The target is a polymerase nucleotidyl transferase domain-containing protein from Eubacterium sp. 14-2, and the sequence used here may be just one domain of it. Its binding site is a set of largely hydrophobic strands bordered by loops and helices.

Target sequence: MWEQKETGSERCQRQKAINKMTHEIHSILSDCEPSVYLYGSLVLDDFRPGWSDIDILVLTDRQISEEQAQKLVNLRQTMSEKEPGNSYYRLFEGGMLTLDAGYCPMPVHPAHFVLL

The binder is a 93-residue minibinder with this starting sequence: SEEERLRRQLERMIREARRVIRFIKALAEQKGVPRSEYEPVVREARRIIREVEANPGMSLRAKISILDGQMMRLLDTLMRVAGIPGFSAEASQ

The predicted pose of the binder on its target:
Amino acid sequence: MWEQKETGSERCQRQKAINKMTHEIHSILSDCEPSVYLYGSLVLDDFRPGWSDIDILVLTDRQISEEQAQKLVNLRQTMSEKEPGNSYYRLFEGGMLTLDAGYCPMPVHPAHFVLL
Amino acid sequence: SEEERLRRQLERMIREARRVIRFIKALAEQKGVPRSEYEPVVREARRIIREVEANPGMSLRAKISILDGQMMRLLDTLMRVAGIPGFSAEASQ
Repeated sequence: MWEQKETGSERCQRQKAINKMTHEIHSILSDCEPSVYLYGSLVLDDFRPGWSDIDILVLTDRQISEEQAQKLVNLRQTMSEKEPGNSYYRLFEGGMLTLDAGYCPMPVHPAHFVLL
Repeated sequence: SEEERLRRQLERMIREARRVIRFIKALAEQKGVPRSEYEPVVREARRIIREVEANPGMSLRAKISILDGQMMRLLDTLMRVAGIPGFSAEASQ
């Protein structure tokens, strides 16, 4: 069989990584009203270990600071170093959209998590 | 209870769907994206939200299921309007 099914322990580690990444994103962006969405193969119940990424989209109402952006860029690596036994952290791919309420042009190009 | 948990989940999903609709409309207006590119999806999402809020004959699990599918369509539309080249396409170095 070409596909490998995740074990219960692996699914638990995946859910732990999702929860911790979501928590950290909300913490980093707490003054920007963040929303974090999962989409792609994980949402369609088509996740395949070794082939699938964990795709996330982050929305904020306000422009983020340079410090916040740097923390987001490094987050995947930071979490991988804190929990090296959890290989799911390296699977996160992310994009970000910011709505700058009360101002003219909003950033139309997403800030991406740079996943190393 | 399970029922209370599902009601809170449903309320959150409705709030988030409405937020995505706001982002779609704001970004489309800013970028000059024609209404025809997003309005059918937004109109359908609003109709579904109204039905979910008003329909006592639909179970909470069914309401959540329909909204989840609608949320995926809203997020696809948002990314298209925003001009995101591929949320899933490229490995970064």

At the outset, binder Glu16 and Arg19 in helix 1 make polar contacts around target Ser35, while binder Phe23 lies against target Leu59, Thr98 and Leu99. Helix 3 and the tail that follows it cover target Tyr37, Tyr39, Val43 and Leu97.

All structures and effects here are computed, by comparing predicted interfaces, and none is measured. Every change is made to the binder, and each design is judged against the baseline, the best design up to that point.

The first design changes glutamate 16 to asparagine, alanine 26 to lysine, leucine 75 to threonine and glutamine 93 to arginine. Predicted affinity is much lower. No reliable complex emerges, so the new contacts are unknown. Binder Glu16 and Leu75 both touch target Tyr37 in the baseline, and shortening them together may undermine that patch.

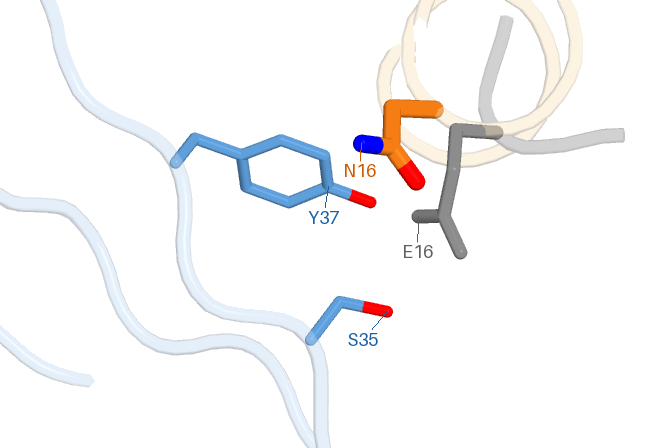
Glutamate 16 to asparagine near target Ser35 and Tyr37, with the old side chain gray, the new one orange and target residues blue. In every panel, a dashed line is a polar contact in that particular model; the description keeps to bonds found in a majority of the models.

Changing glutamate 16 to serine, phenylalanine 23 to methionine, leucine 78 to alanine and glutamine 93 to arginine gives a design predicted to bind much more weakly. Again its placement is uncertain. Binder Phe23 and Leu78 normally share target Leu59, so this hydrophobic cluster may be depleted, though no single change can be blamed.

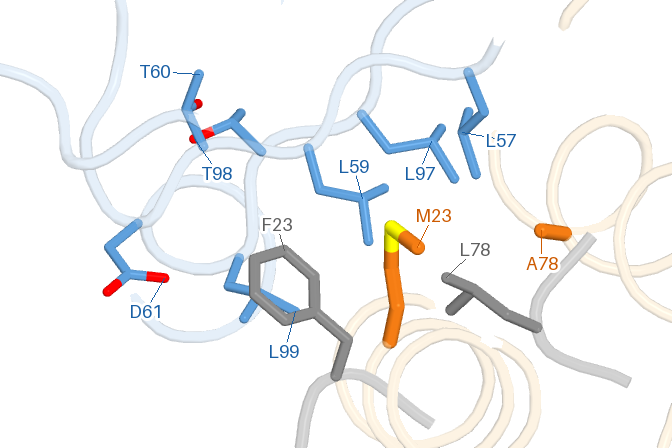
Phenylalanine 23 to methionine and leucine 78 to alanine, with target Leu59, Leu97, Thr98 and Leu99.

With phenylalanine 23 to tyrosine alone, predicted affinity is lower. The ring still meets target Leu59, Thr98 and Leu99, and its hydroxyl adds hydrogen bonds to Asp61 and the backbone of Thr60 and Asp61. The binder also moves. Extra hydrogen bonds need not help: these may not repay the cost of taking polar groups out of water and repositioning the helix.

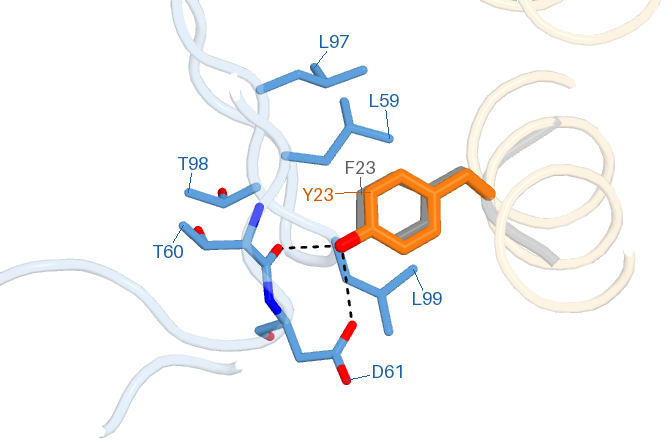
Phenylalanine 23 to tyrosine among target Leu59, Thr60, Asp61 and Leu99, with the old binder laid onto the new pose.

Next comes phenylalanine 23 to asparagine, which is predicted to bind much more weakly. Of the ring's target partners, the small amide keeps only Leu99. The binder slides, and its Arg19 trades a hydrogen bond to target Ser35 for contact with Leu99. This patch appears to need a large nonpolar side chain.

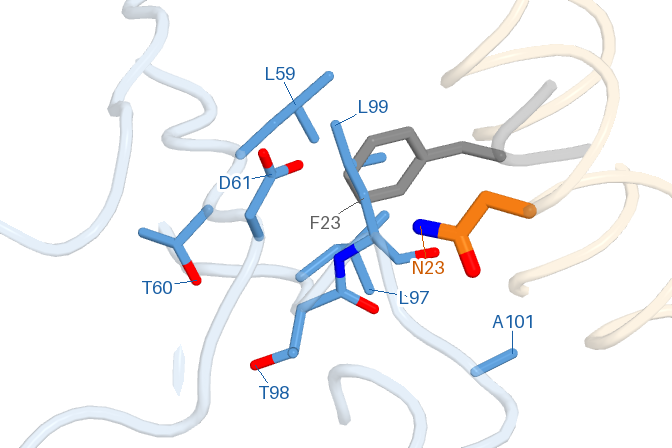
Phenylalanine 23 to asparagine, with target Leu59, Thr98 and Leu99.

Changing glutamate 16 to glycine lowers predicted affinity. The glutamate hydrogen bonds to target Ser35 and Tyr37 and rests against the tyrosine ring, whereas glycine only grazes Tyr37, and the binder is displaced. The lost bonds are a likely cause, and glycine may also loosen the helix.

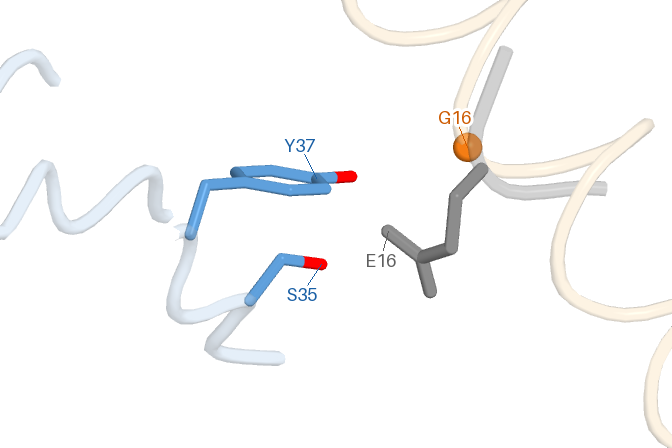
Glutamate 16 to glycine beside target Ser35 and Tyr37.

Another design combines arginine 19 to tyrosine, valine 20 to tyrosine, leucine 27 to tryptophan and methionine 79 to isoleucine. Its predicted affinity is much lower, with no dependable binding arrangement. Tyrosine cannot reproduce the salt bridge from binder Arg19 to target Asp61, and three new aromatic rings may crowd helix 1.

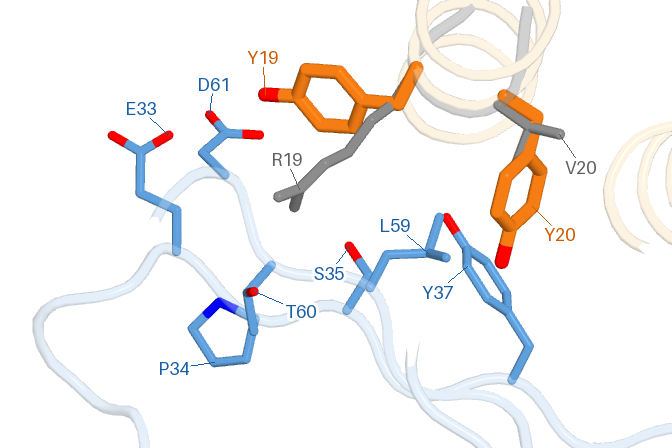
Arginine 19 to tyrosine and valine 20 to tyrosine near target Ser35, Tyr37 and Asp61, with the variant laid onto the earlier design's pose.

With phenylalanine 23 to methionine, alanine 26 to glycine, glutamine 30 to phenylalanine and glutamine 93 to alanine, the binder is predicted to bind more weakly. In a shifted complex, binder Met23 keeps the ring's partners and adds target Leu97. Binder Gly26 loses a marginal contact with target Leu99, and Phe30 only brushes target Met106. These contacts do not readily explain the decline.

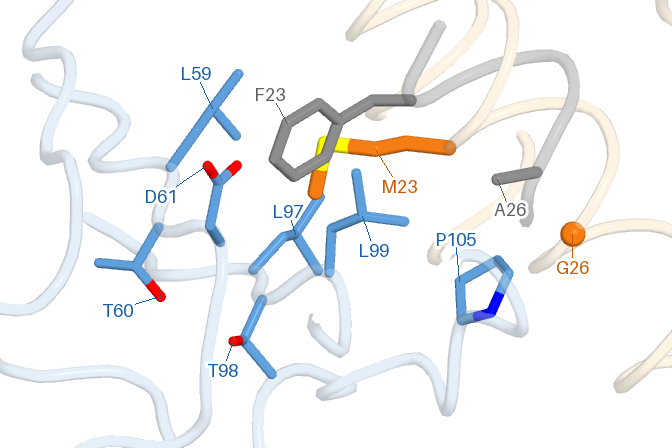
Phenylalanine 23 to methionine and alanine 26 to glycine, with target Leu59, Leu97, Thr98 and Leu99.

Predicted affinity is much lower for phenylalanine 23 to arginine, methionine 72 to asparagine, serine 88 to leucine and alanine 91 to proline. The binder docks differently. Its Arg23 leaves the leucines for a salt bridge with target Asp61, and position 72 moves from target Val43 to His112 and Phe113. A charge probably suits the leucine patch poorly, although it is not tested alone.

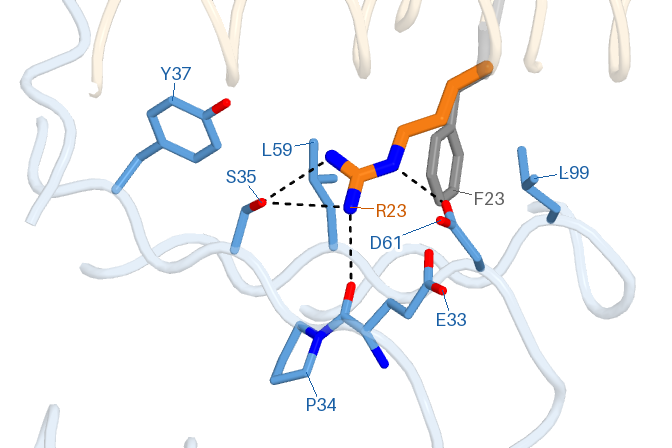
Phenylalanine 23 to arginine near target Glu33, Leu59 and Asp61, with the old binder laid onto the new pose.

The next design takes glutamate 16 to serine, glutamine 30 to arginine, alanine 82 to glycine and glutamine 93 to leucine, and is predicted to bind more weakly. As the binder adjusts, its Arg30 reaches target Ala101 and the Asp100 backbone. However, binder Ser16 lacks the glutamate's hydrogen bonds and Gly82 no longer touches target Leu97, losses that may outweigh the gain.

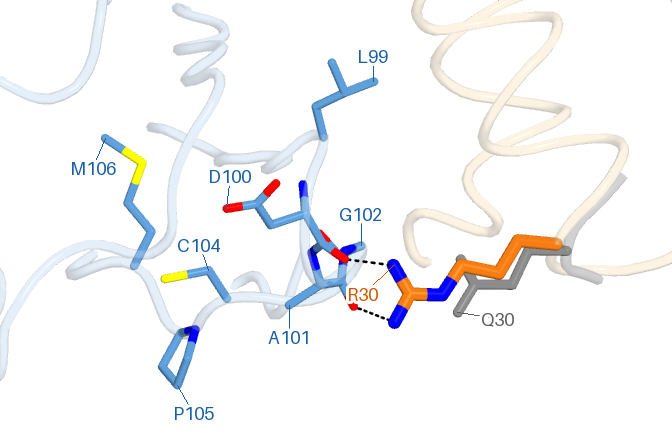
Glutamine 30 to arginine beside target Asp100, Ala101 and Pro105.

Changing leucine 27 to tyrosine, arginine 46 to glutamate, methionine 72 to asparagine and serine 92 to asparagine gives higher predicted affinity. The binder resettles, and where its Leu27 only skimmed target Leu97, Tyr27 lies against it and hydrogen bonds to the Thr98 backbone. That is a plausible source of the gain, but it is not isolated. Binder Glu46 stays off the target, while Asn72 and Asn92 make only glancing contacts around target Val43. All four changes enter the baseline.

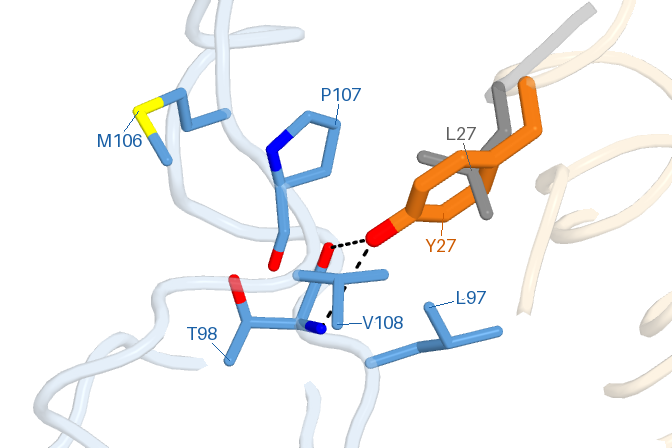
Leucine 27 to tyrosine, with target Leu97 and Thr98.

On this baseline, glutamate 90 to phenylalanine is predicted to bind more tightly. The glutamate has no lasting partner, but the ring meets target Tyr39, probably burying aromatic surface. With a small repositioning, binder Phe87 gains target Gly40, binder Ala89 gains Val43, and binder Arg19 bonds to the Leu59 backbone. Some contacts disappear, including that of binder Val20 with target Tyr37. Phe90 is carried forward.

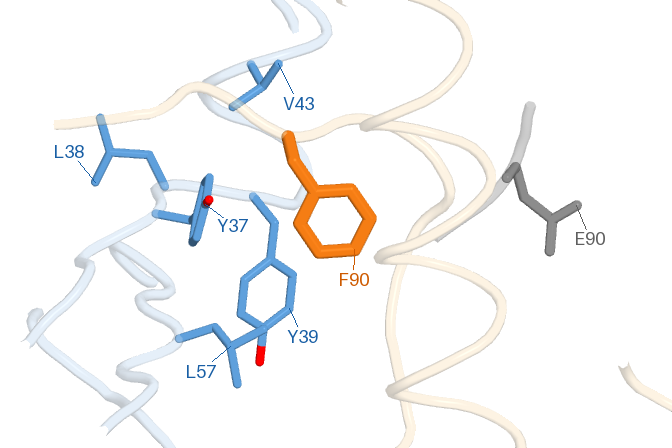
Glutamate 90 to phenylalanine near target Tyr37 and Tyr39, with the old binder laid onto the new pose.

Isoleucine 84 to leucine leaves predicted affinity about the same. Both side chains touch target Leu97, and leucine also reaches Phe113. This loop position seems to accept either hydrophobic shape, and the baseline keeps isoleucine.

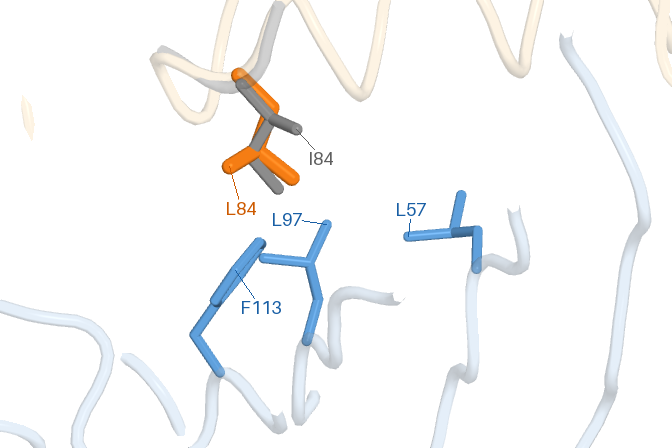
Isoleucine 84 to leucine, with target Leu57, Leu97 and Phe113.

Predicted affinity is also essentially unchanged by serine 65 to alanine, which is not adopted. Neither side chain engages the target. Far along the chain, binder Gln93 loses its packing against target Thr22, Val36 and Leu38, suggesting that those contacts at the tail's tip contribute little.

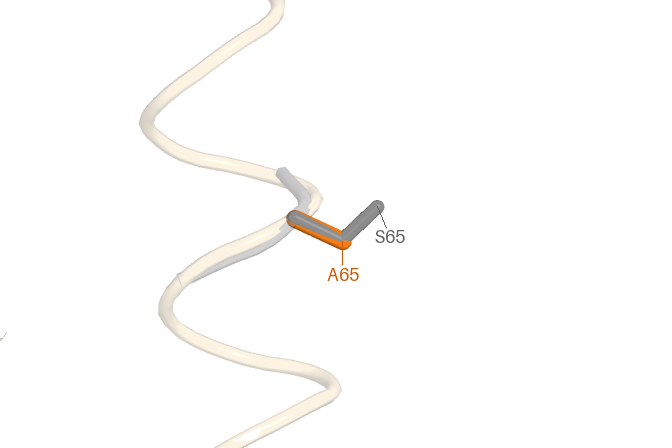
Serine 65 to alanine, with the old binder laid onto the new pose and no target residue close enough to draw.

Together, alanine 17 to valine, tyrosine 27 to lysine, glycine 69 to proline and phenylalanine 90 to alanine lower predicted affinity. Binder Lys27 retains target Leu97 and the Thr98 backbone bond but covers less surface. Binder Ala90 loses target Tyr39, and Ala91 loses its backbone bond to target Leu38 as the complex shifts. Removing both rings probably matters, although Pro69, away from the target, could also distort helix 3.

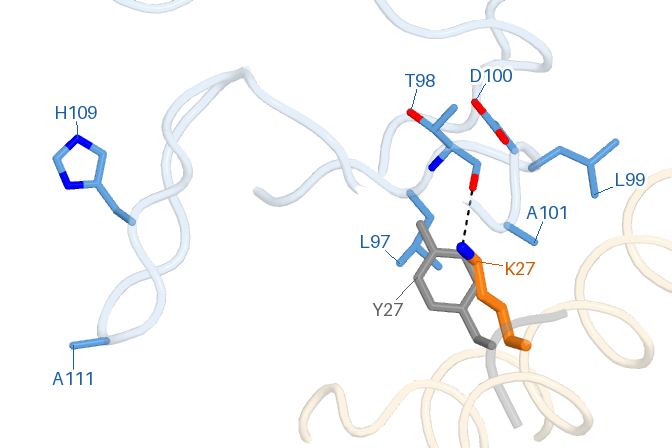
Tyrosine 27 to lysine, with target Leu97, Thr98 and Ala101.

A design with phenylalanine 23 to asparagine, leucine 75 to tyrosine, proline 85 to glutamine and phenylalanine 87 to tyrosine is predicted to bind much more weakly. It cannot be placed with confidence. Asn23 was already very costly alone, so this result says little about the other changes.

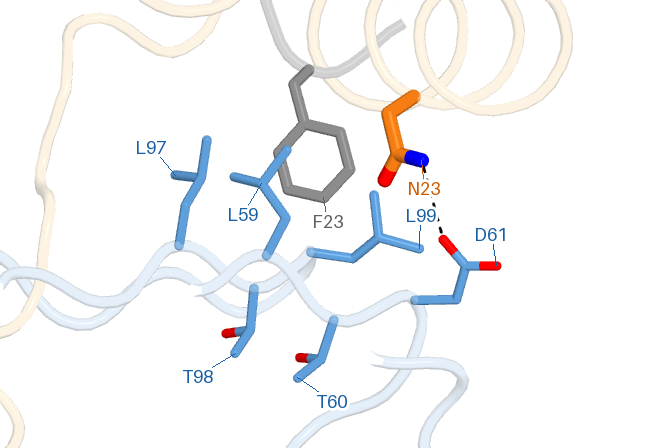
Phenylalanine 23 to asparagine near target Leu59, Leu97, Thr98 and Leu99.

For phenylalanine 23 to tyrosine, leucine 75 to methionine, glycine 86 to asparagine and phenylalanine 90 to serine, predicted affinity is lower. Binder Tyr23 again bonds to target Thr60 and Asp61, now giving up Leu97 and Thr98. Binder Met75 keeps target Tyr37, but Ser90 loses target Tyr39 and neighboring tail contacts fall away. Both ring replacements are likely contributors, given the earlier single changes.

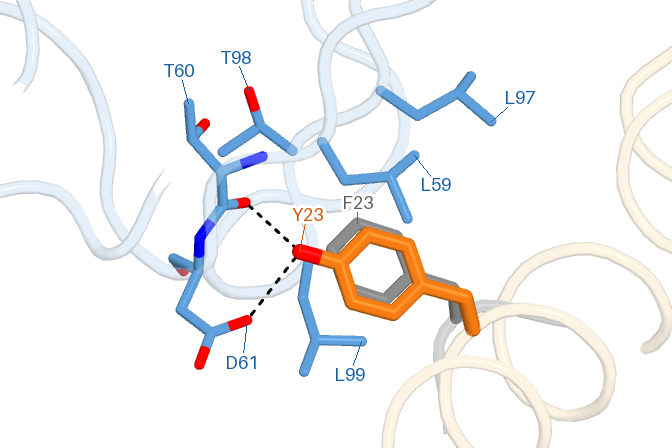
Phenylalanine 23 to tyrosine, with target Leu59, Thr60, Asp61 and Leu97.

Changing arginine 19 to histidine, leucine 75 to isoleucine, alanine 82 to isoleucine and glutamine 93 to tryptophan makes predicted affinity much lower. Binder His19 hydrogen bonds to target Ser35 and Asp61 but lacks the arginine's salt bridge and backbone bonds. The new isoleucines keep their positions' partners. Binder Trp93 loses its hold, including a backbone bond to target Val36, and Phe90 leaves target Tyr39. Weakening helix 1 and the tail together may explain the large drop.

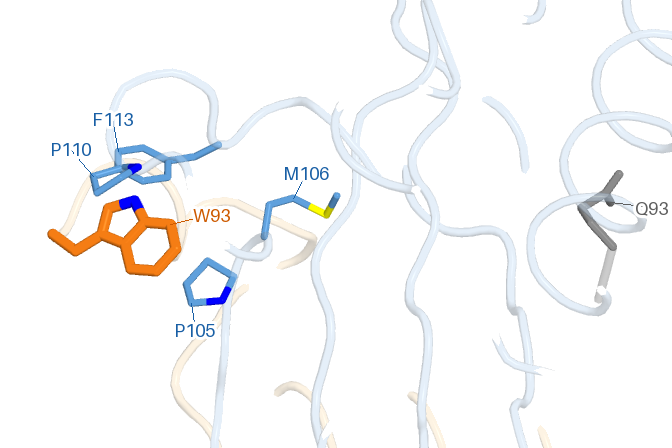
Glutamine 93 to tryptophan, with target Pro105, Met106, Pro110 and Phe113 and the old binder laid onto the new pose.

With glutamate 16 to aspartate, phenylalanine 23 to isoleucine, leucine 78 to phenylalanine and alanine 91 to lysine, the design is predicted to bind much more weakly. Binder Asp16 and Lys91 preserve the earlier contacts. Binder Ile23 and Phe78, however, both leave target Leu59 and Leu97, and binder Tyr27 and Ala82 lose Leu97 too. Hydrophobic character alone is apparently insufficient here, and shape seems to matter.

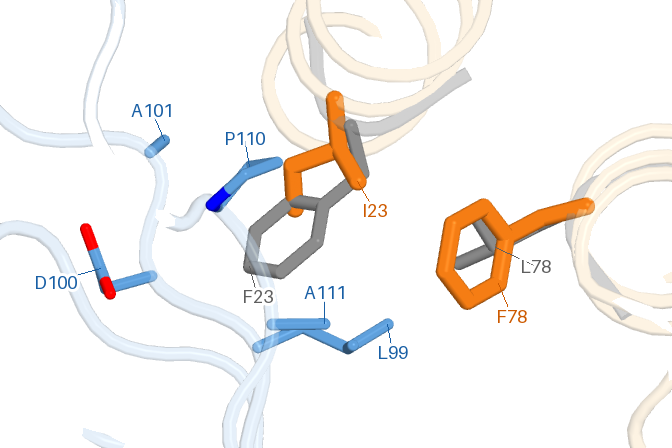
Phenylalanine 23 to isoleucine and leucine 78 to phenylalanine near target Leu99, Asp100 and Ala101, with the old binder laid onto the new pose.

Arginine 35 to proline, isoleucine 84 to leucine, phenylalanine 87 to alanine and asparagine 92 to arginine together give higher predicted affinity. Binder Arg92 keeps the asparagine's contact with target Tyr37 and adds a hydrogen bond to Ser35, perhaps through its longer reach. Binder Ala87 retains target Tyr39 but not Gly40, Leu84 only grazes target Leu97, and Pro35 makes no contact. Binder Ala89 loses target Val43 and Leu44. Arg92 is a plausible contributor, though none is isolated here, and all four changes are kept.

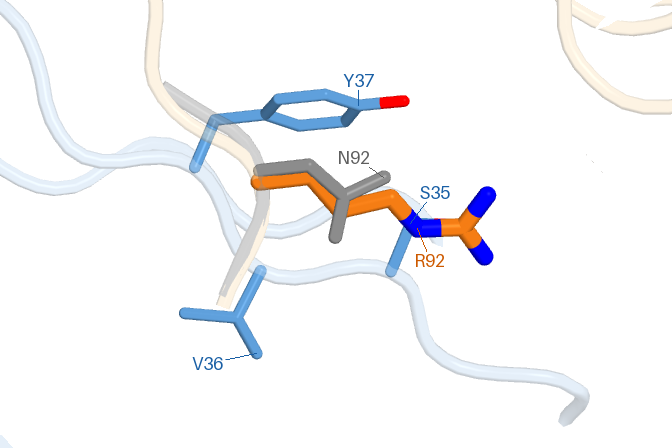
Asparagine 92 to arginine beside target Ser35, Val36 and Tyr37.

That design is the best overall. Its modelled interface is confident, and it is predicted to bind much more tightly than the starting design. It carries Tyr27, Pro35, Glu46, Asn72, Leu84, Ala87, Phe90 and Arg92.

Final sequence: SEEERLRRQLERMIREARRVIRFIKAYAEQKGVPPSEYEPVVREAERIIREVEANPGMSLRAKISILDGQMNRLLDTLMRVAGLPGASAFARQ

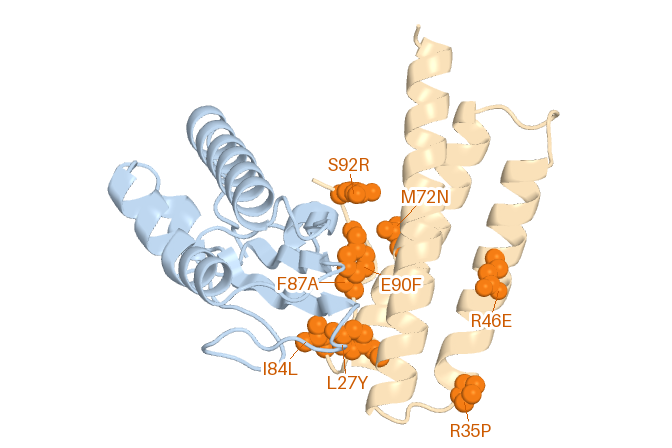
The final complex, with the target pale blue, the binder pale orange and side chains that differ from the start as orange spheres.

Against this target, the predictions favor close nonpolar packing over its Leu59, Leu97 and Leu99. Binder Phe23 is central, supported by Leu78 and Ala82, with Tyr27 adding a bond to the target backbone. They also favor long polar side chains around target Ser35 and Asp61: binder Glu16, Arg19 and possibly Arg92. Target Tyr37 and Tyr39 are best covered by binder Leu75, Met79 and an aromatic ring at position 90, with the tail's backbone bonded along target Val36 and Leu38. The predictions disfavor polar replacements for binder Phe23, even one that adds hydrogen bonds, and removal of the side chain at position 16. Less certainly, since these changes come in groups, they argue against replacing binder Arg19, reshaping Leu78 or shrinking the rings at positions 27 and 90.